# Tuning a nanobody against an HTH cro/C1-type domain

The starting design is a 122-residue nanobody (VHH) that sits against a helical face of an HTH cro/C1-type domain-containing protein from Eubacteriales. All structures and binding outcomes here are computed from modeled complexes, not measured.

Target sequence: MTDSRKLKAVIIEKGFTQDQIAELIGMSSATFSYKLNNKVEFKASEILIISKVLELTTQQTMDIFFAENVENKSTKLSAST

Starting nanobody: QVQLQESGGGLVQAGGSLRLSCAASGSGFIIILMGWYRQAPGKEREFVATIIGDDLLNYADSVKGRFTISRDNAKNTVYLQMNSLKPEDTAVYYCAVNIRDLLSGGRRRIYWGQGTQVTVSS

Modelled complex:
């Protein structure tokens, strides 16, 4: 669901640390890391808050939080047809 | 530069109310987020409430229904109305703002206030 590399890159680009974002939005650093690494999904409310804090475009938000097959990006192994 | 000044803290009995204010002064920035955080002795600072723009509000579960965040954009001031206060609400309350710094090419910065003490007696 979440593209971890893109999210990490945007956080750094905007001048934040992961811990700073986590604190701003009311999330522990551990929980943020868990969600960042797709062990638990971000809630819709969290996606909205993060997108506003990072001032993401709609396209960036979709690319980061609604990604498919995040682990490999170059390959998908849905039904072979 | 941004300077933050919290006010409105104090001593109150359980069940009472307080209203915190935090004024952001300075120029050359756009405010992205304003929020309230608190730190009890021996504990980590914890999230209380945030407001983004005029109406995107987020609250810690422990304060939902009791605390209300709001802002006055004309004064660059954020408020925290705290009702039904409990002894566990005792902490130093910090205001924080996240800004886009127009003087440094739009870099994001986070500023913290000095804190205001809230003490709720049982």
């Amino acid at each position: 669901m979440t593209d971890s590399r893109k999210l990490k890159a945007v956080i750094i680009e905007k001048g934040f640390t992961q811990d700073q974002i986590a604190e701003l939005i009311g999330m522990s650093s551990a929980t943020f890391s868990y969600k960042l690494n797709n062990k638990v999904e971000f809630k819709a409310s969290e996606i909205l808050i993060i997108s506003k804090v990072l001032e993401l475009t709609t396209q960036q938000t979709m690319d980061i939080f609604f990604a498919e097959n995040v682990e490999n990006k170059s390959t998908k192994l849905s039904a072979s047809t | 530069q941004v300077q933050l000044q919290e006010s409105g803290g104090g001593l109150v009995q359980a069940g009472g109310s307080l209203r915190l204010s935090c004024a952001a002064s300075g120029s050359g920035f756009i405010i992205i987020l304003m929020g309230w955080y608190r730190q009890a002795p021996g504990k980590e600072r914890e999230f209380v409430a945030t407001i983004i723009g005029d109406d995107l509000l987020n609250y810690a579960d422990s304060v939902k229904g009791r605390f209300t965040i709001s802002r006055d954009n004309a004064k660059n001031t954020v408020y925290l109305q705290m009702n039904s206060l409990k002894p566990e609400d005792t902490a130093v309350y910090y205001c924080a703002v996240n800004i886009r710094d127009l003087l440094s090419g739009g870099r994001r910065r986070i500023y913290w206030g000095q804190g205001t003490q809230v003490t709720v007696s049982s």

Numbering runs sequentially along each chain, with no antibody scheme. Residues are the binder's unless labeled as the target's.

L33, Y37, N98 and I110 gather around target L24, with Y37 also hydrogen bonding to its backbone. Framework residues R45 and W112 meet target E23, and F47 rests on target G26. CDR2 lies along the helix carrying target L48, I49 and K52, while I32 in CDR1 and two CDR3 arginines reach the loop at target E55. Each variant is built on the working design, meaning the best one so far, and compared with it.

## The E55 loop, L24 and the CDR2 helix contact

With R100->Y, the binder is expected to bind far less tightly. R100 in CDR3 lies against target E55 and forms a salt bridge with it, whereas the tyrosine variant has no reliable pose. Tyrosine cannot pair charges with a glutamate, which is the likely problem.

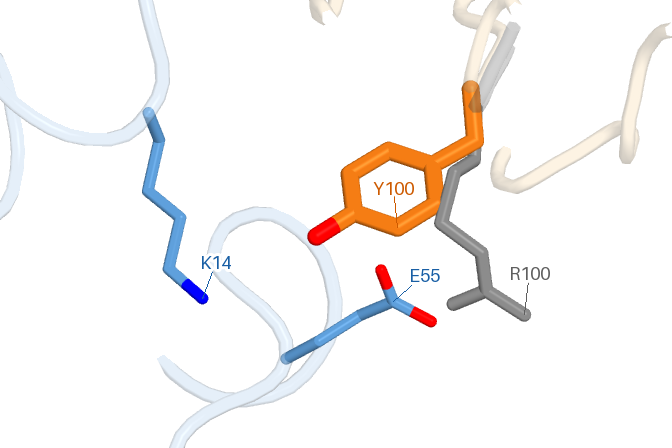
R100->Y near target K14 and E55, overlaid on the earlier pose, with the old side chain gray, the new one orange and target residues blue. Only one of the repeated predictions is pictured each time, with dashes for its possible hydrogen bonds; only those that persist from model to model count as bonds in the text.

Benchmarked against the working design, L33->V ranks far lower for predicted binding. L33 in CDR1 packs against target L24, and with valine the model cannot place the binder confidently. Both side chains are hydrophobic, so valine's shorter reach or branching near the backbone may be to blame.

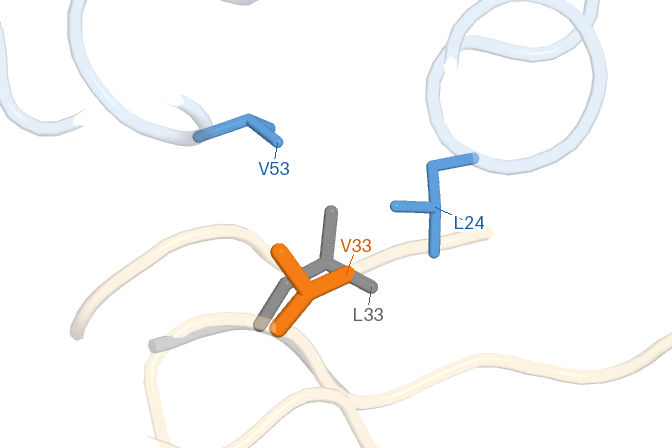
L33->V with target L24 and V53.

It seems from the model that L56->D/N58->D binds much more weakly. In CDR2, L56 covers target L48 and K52, and N58 rests on target I49. No dependable pose remains. Two carboxylates are probably costly to bury against this largely nonpolar surface, even with a lysine nearby, though their separate effects are unknown.

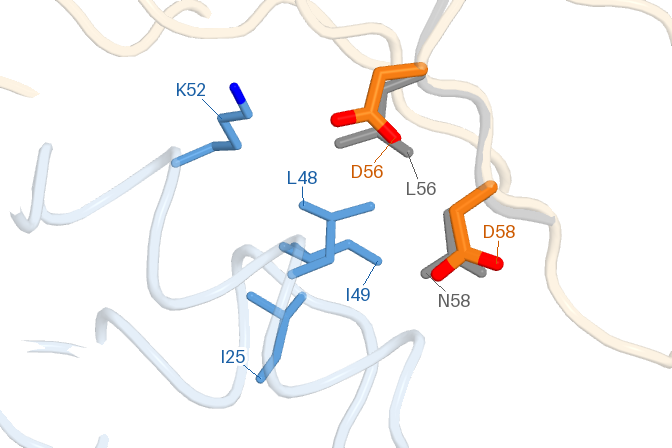
L56->D/N58->D overlaid on the earlier pose, with target I25, L48, I49 and K52.

Think of R100->K as a predicted downgrade to binding. Lysine keeps the salt bridge to target E55 but loses arginine's packing against it, and a new hydrogen bond from R108 to the target V53 backbone does not compensate. Charge seems to be only part of the job, with arginine's broad guanidinium group also supplying contact surface.

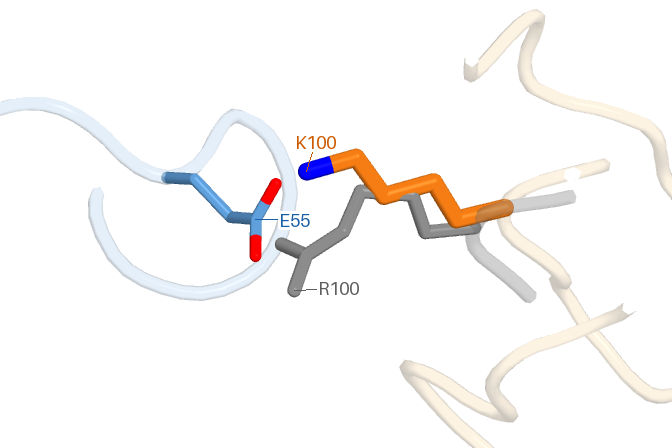
R100->K with target E55.

When L56->W is modeled, the complex is strongly destabilized. Leucine's contacts with target L48 and K52 give way to an uncertain pose. The indole ring may simply be too large for the space between CDR2 and the helix.

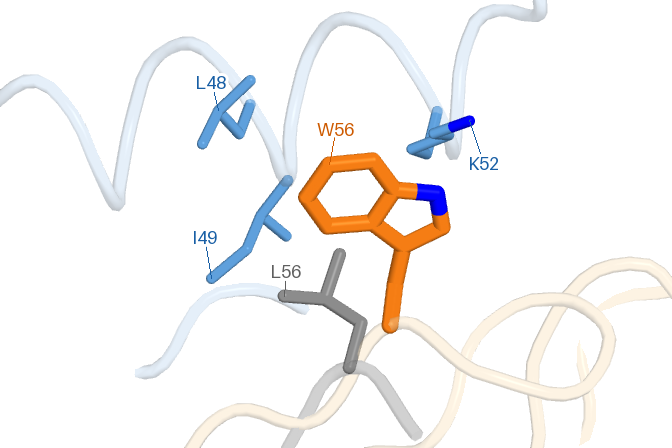
L56->W with target L48, I49 and K52.

The predicted affinity of L33->F/T50->P sinks far below the working design's. L33 packs on target L24, which T50 in CDR2 only grazes, and the variant has no trustworthy pose. The ring could crowd the interface, or proline could disturb the strand beneath it. This variant cannot separate the two.

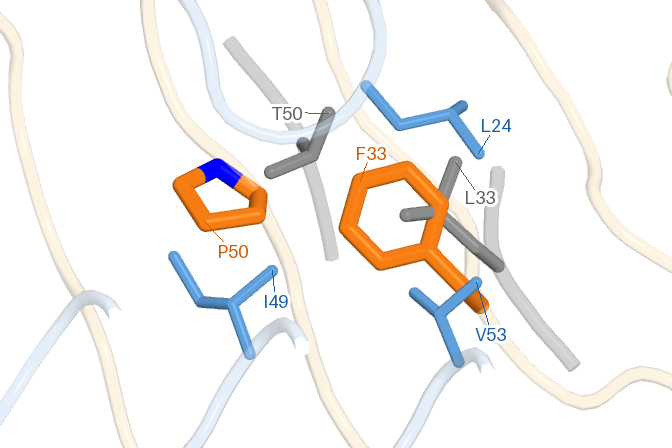
L33->F/T50->P with target L24, I49 and V53.

With I110->R, the binder is expected to bind much less tightly. I110 in CDR3 packs against target F16, Q20 and L24, and the arginine variant finds no convincing placement. A long, charged side chain is presumably a poor match for this mostly hydrophobic patch.

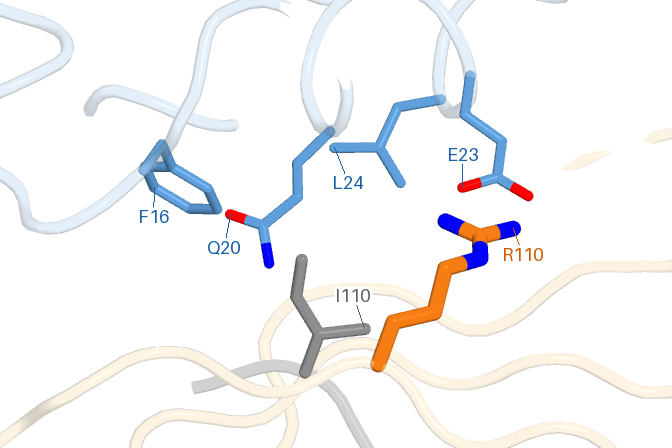
I110->R with target F16, Q20, E23 and L24.

## CDR2 and its neighbors

Against the working design, N58->K ranks higher for predicted binding. Like asparagine, lysine packs on target I49, but it adds a hydrogen bond to the backbone of target I25. Its length probably lets it do both, with the carbon chain lying on the isoleucine and the amine reaching the backbone. N58->K joins the working design.

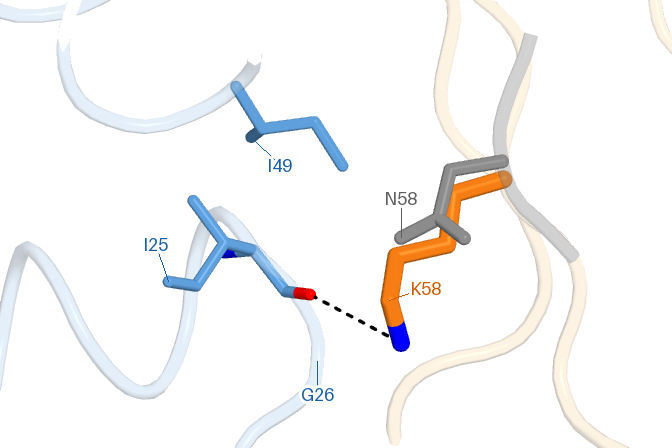
N58->K with target I25, G26 and I49.

The L56->T variant seems, by prediction, to bind about as strongly as the working design. Leucine now touches target L48, I49 and K52. Threonine keeps only the K52 contact and adds a hydrogen bond there. Elsewhere, D55 gains a salt bridge to target K52, and R108 gains packing on target E55 and a hydrogen bond to the target V53 backbone. These gains appear to offset the lost hydrophobic contact, and L56 stays.

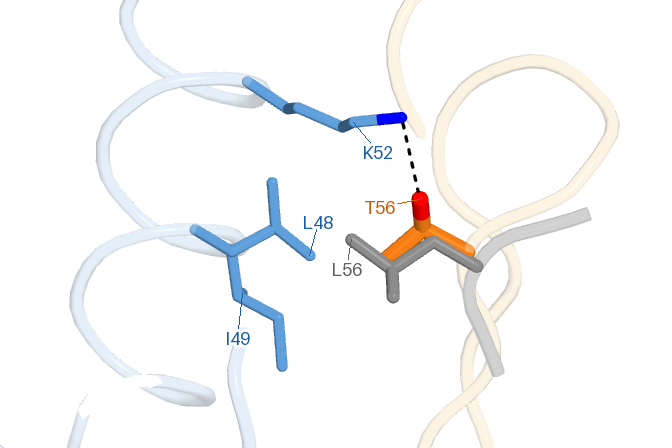
L56->T with target L48, I49 and K52.

Count T50->H as a large downgrade to predicted binding. Threonine makes only marginal contact with target L24, yet histidine leaves the complex without a credible pose. A light contact need not mean spare room, and a rigid, polar ring may not fit here.

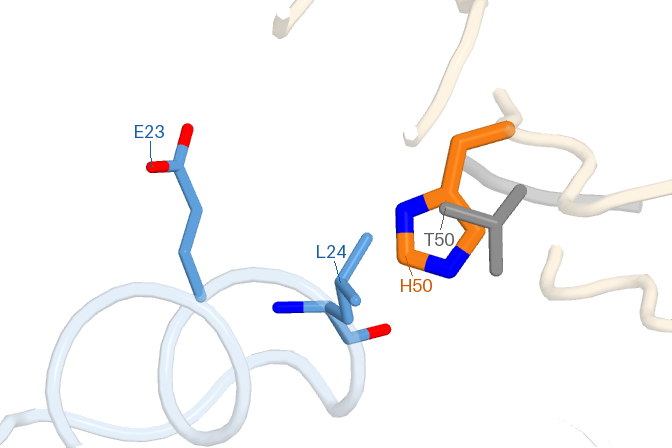
T50->H with target E23 and L24.

When I30->T/I110->T is modeled, the complex is destabilized. Position 30 in CDR1 has no consistent target contact either way. At 110, isoleucine's packing on target F16, Q20 and L24 shrinks to a brush with L24, although R108 gains a hydrogen bond to the target V53 backbone. The lost packing is the likelier cause, but neither swap is tested alone.

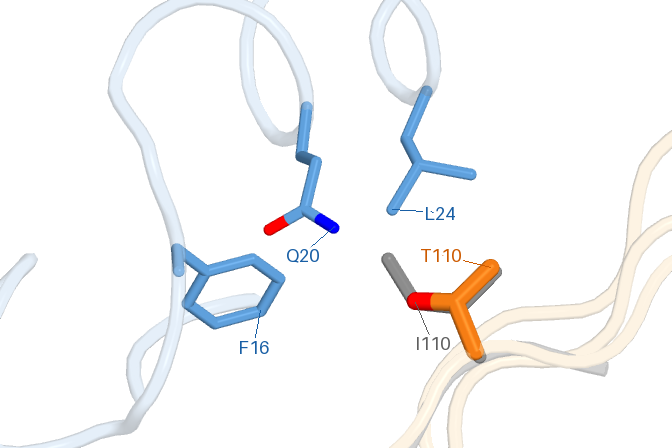
I110->T with target F16, Q20 and L24.

## The K14 edge and the K52 helix

The predicted affinity of R108->Q/R109->Y rises above the working design's. R108 in CDR3 forms a salt bridge with target E55, but also puts its positive charge close to target K14. Glutamine keeps the packing on target K14 and F16, hydrogen bonds to target E55 and the V53 backbone, and makes a backbone-to-backbone hydrogen bond with K14. N98 loses its contact with target F16.

Trading charge repulsion for hydrogen bonds is a plausible explanation. Position 109 has no stable target contact before or after, but an indirect contribution cannot be excluded. Both swaps are carried forward.

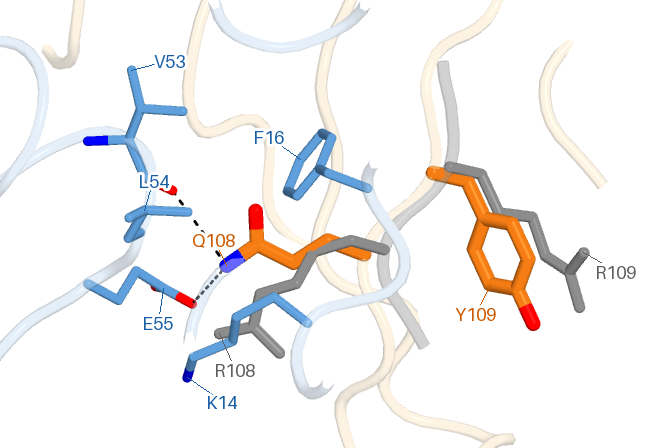
R108->Q/R109->Y with target K14, F16, V53, L54 and E55.

With I52->V, the binder is expected to bind about as tightly as before. Isoleucine in CDR2 packs on target I49 and K52, while valine reaches only K52, and Q108 loses its hydrogen bond to target E55. Those contacts appear dispensable here, but nothing is gained, so I52 stays.

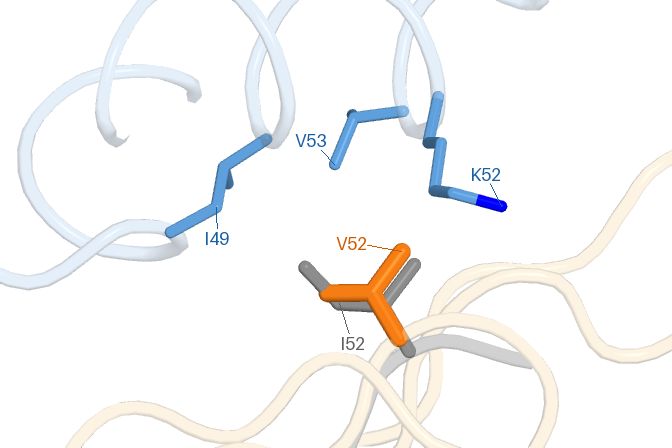
I52->V with target I49, K52 and V53.

## Around target L24 and E55

Benchmarked against the working design, L33->F ranks far lower for predicted binding. Phenylalanine keeps leucine's contact with target L24 and adds target V53. However, F47 and K58 lose their contacts with target I25, and N98 comes off target L24. The larger ring seems to gain its contact by unseating its neighbors.

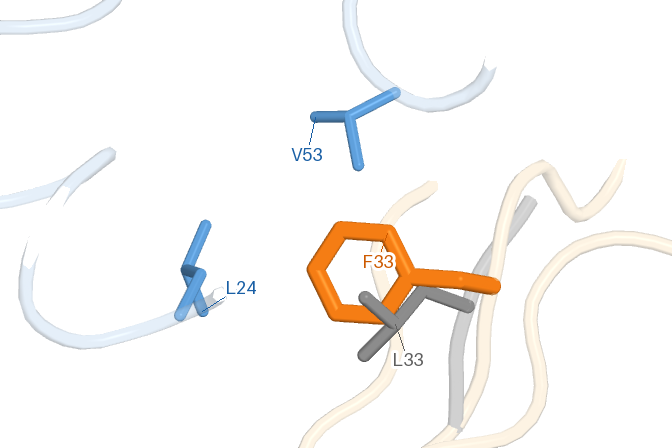
L33->F with target L24 and V53.

It seems from the prediction that R100->F binds much more weakly. Arginine's packing and salt bridge with target E55 are replaced by an unresolved pose. As with tyrosine, an aromatic ring apparently cannot stand in for the positive charge.

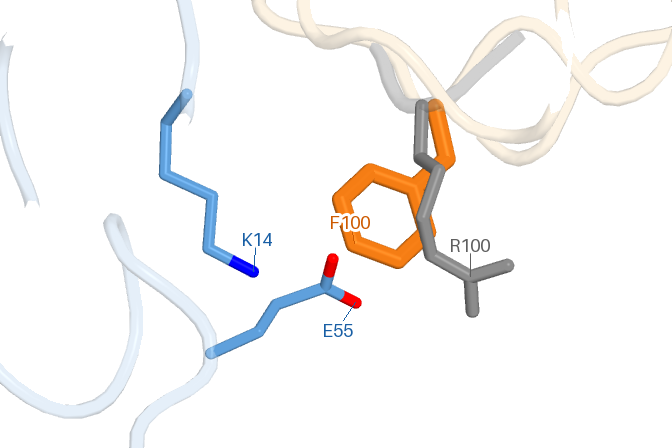
R100->F overlaid on the earlier pose, with target K14 and E55.

Think of L33->Y/K58->P as a major predicted downgrade. L33 packs on target L24, K58 engages target I49 and the I25 backbone, and with both replaced the model settles on no reliable pose. Either swap could be responsible: tyrosine brings the bulk of phenylalanine, and proline cannot supply lysine's hydrogen bond.

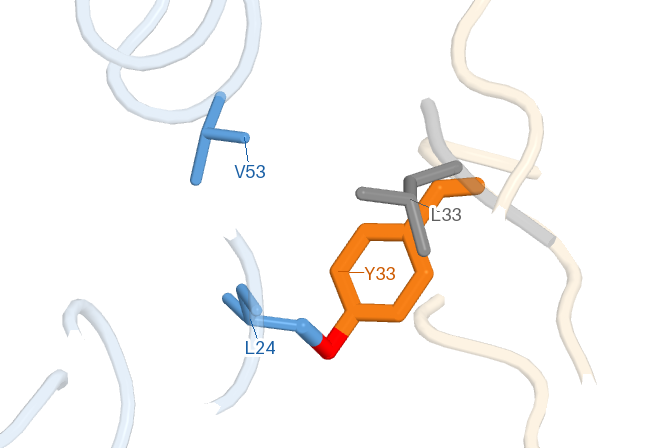
L33->Y with target L24 and V53.

When K58->Y/N98->V is modeled, the complex is greatly destabilized. Tyrosine packs on target S45 and I49 but gives up lysine's hydrogen bond to the target I25 backbone. Valine at 98 in CDR3 touches target L24 as asparagine does, while L33 loses its own contact there. Both losses may matter, and the blame cannot be divided between the swaps.

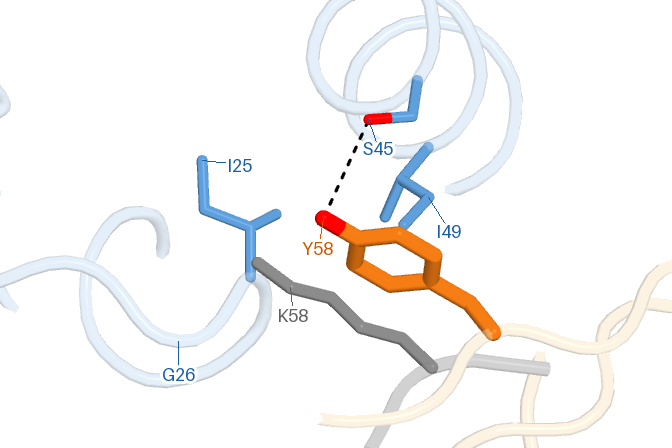
K58->Y with target I25, G26, S45 and I49.

The predicted affinity of T50->I climbs above the working design's. Where threonine grazes only target L24, isoleucine lightly touches target L24, I25 and I49, and K58 gains a hydrogen bond to the target G26 backbone. A modestly larger, nonpolar side chain probably fills this spot without the strain suspected for histidine. T50->I is carried forward.

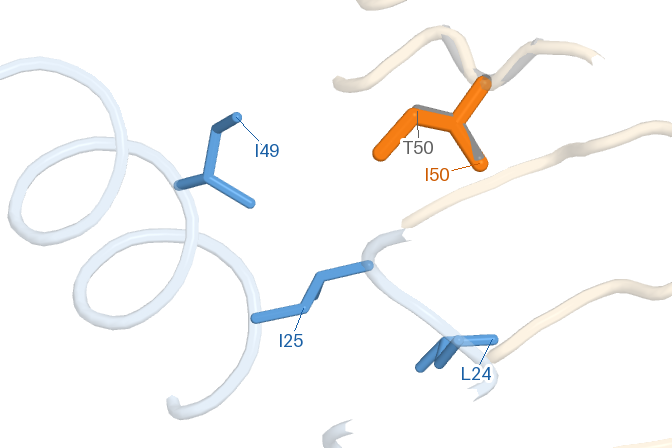
T50->I with target L24, I25 and I49.

With L33->M/I110->Y, the binder is expected to bind far less tightly. Methionine keeps the contact with target L24. Tyrosine keeps isoleucine's packing on target F16 and L24 and adds packing and a hydrogen bond with target Q20. Meanwhile, N98 loses target L24 and Q108 loses its hydrogen bond to target E55. These contacts do not readily explain so large a drop.

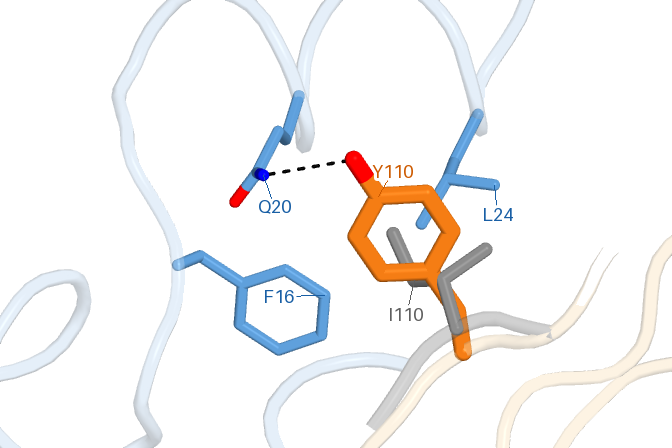
I110->Y with target F16, Q20 and L24.

## The resulting interface

The best design overall carries T50->I/N58->K/R108->Q/R109->Y. It ranks far above the start for predicted binding, and its interface is modeled with confidence.

Final nanobody: QVQLQESGGGLVQAGGSLRLSCAASGSGFIIILMGWYRQAPGKEREFVAIIIGDDLLKYADSVKGRFTISRDNAKNTVYLQMNSLKPEDTAVYYCAVNIRDLLSGGRQYIYWGQGTQVTVSS

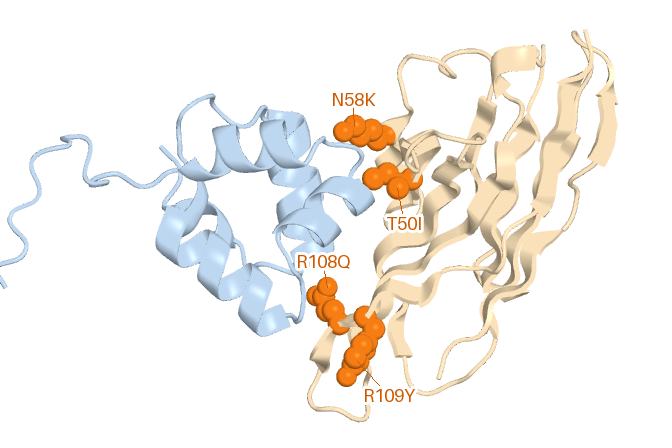
The final complex, with the target pale blue, the binder pale orange and the side chains that differ from the start as orange spheres.

The predictions favor medium-sized aliphatic side chains around target L24 and F16. Leucine is preferred at 33, where both valine and phenylalanine fare badly. Isoleucine is preferred at 50, and at 110, where every variant that replaces it ranks lower. Y37, F47, R45, W112 and I32 also contact the target but are never varied, so their importance is untested.

Around that core, the predictions favor specific polar partners. Arginine at 100 both pairs with and packs on target E55, and lysine at 58 lies across target I49 while bonding to the backbone of target I25 and G26. Glutamine at 108, tested only alongside Y109, makes hydrogen bonds near target K14 without bringing a like charge. Positions 52 and 56 accept the smaller valine and threonine, respectively, with no predicted gain.

The swaps to avoid, on these predictions, are bulky rings at 33, 50, 56 or 100, arginine at 110, and paired aspartates at 56 and 58. An added contact is no guarantee of better predicted binding, especially when neighboring residues lose theirs.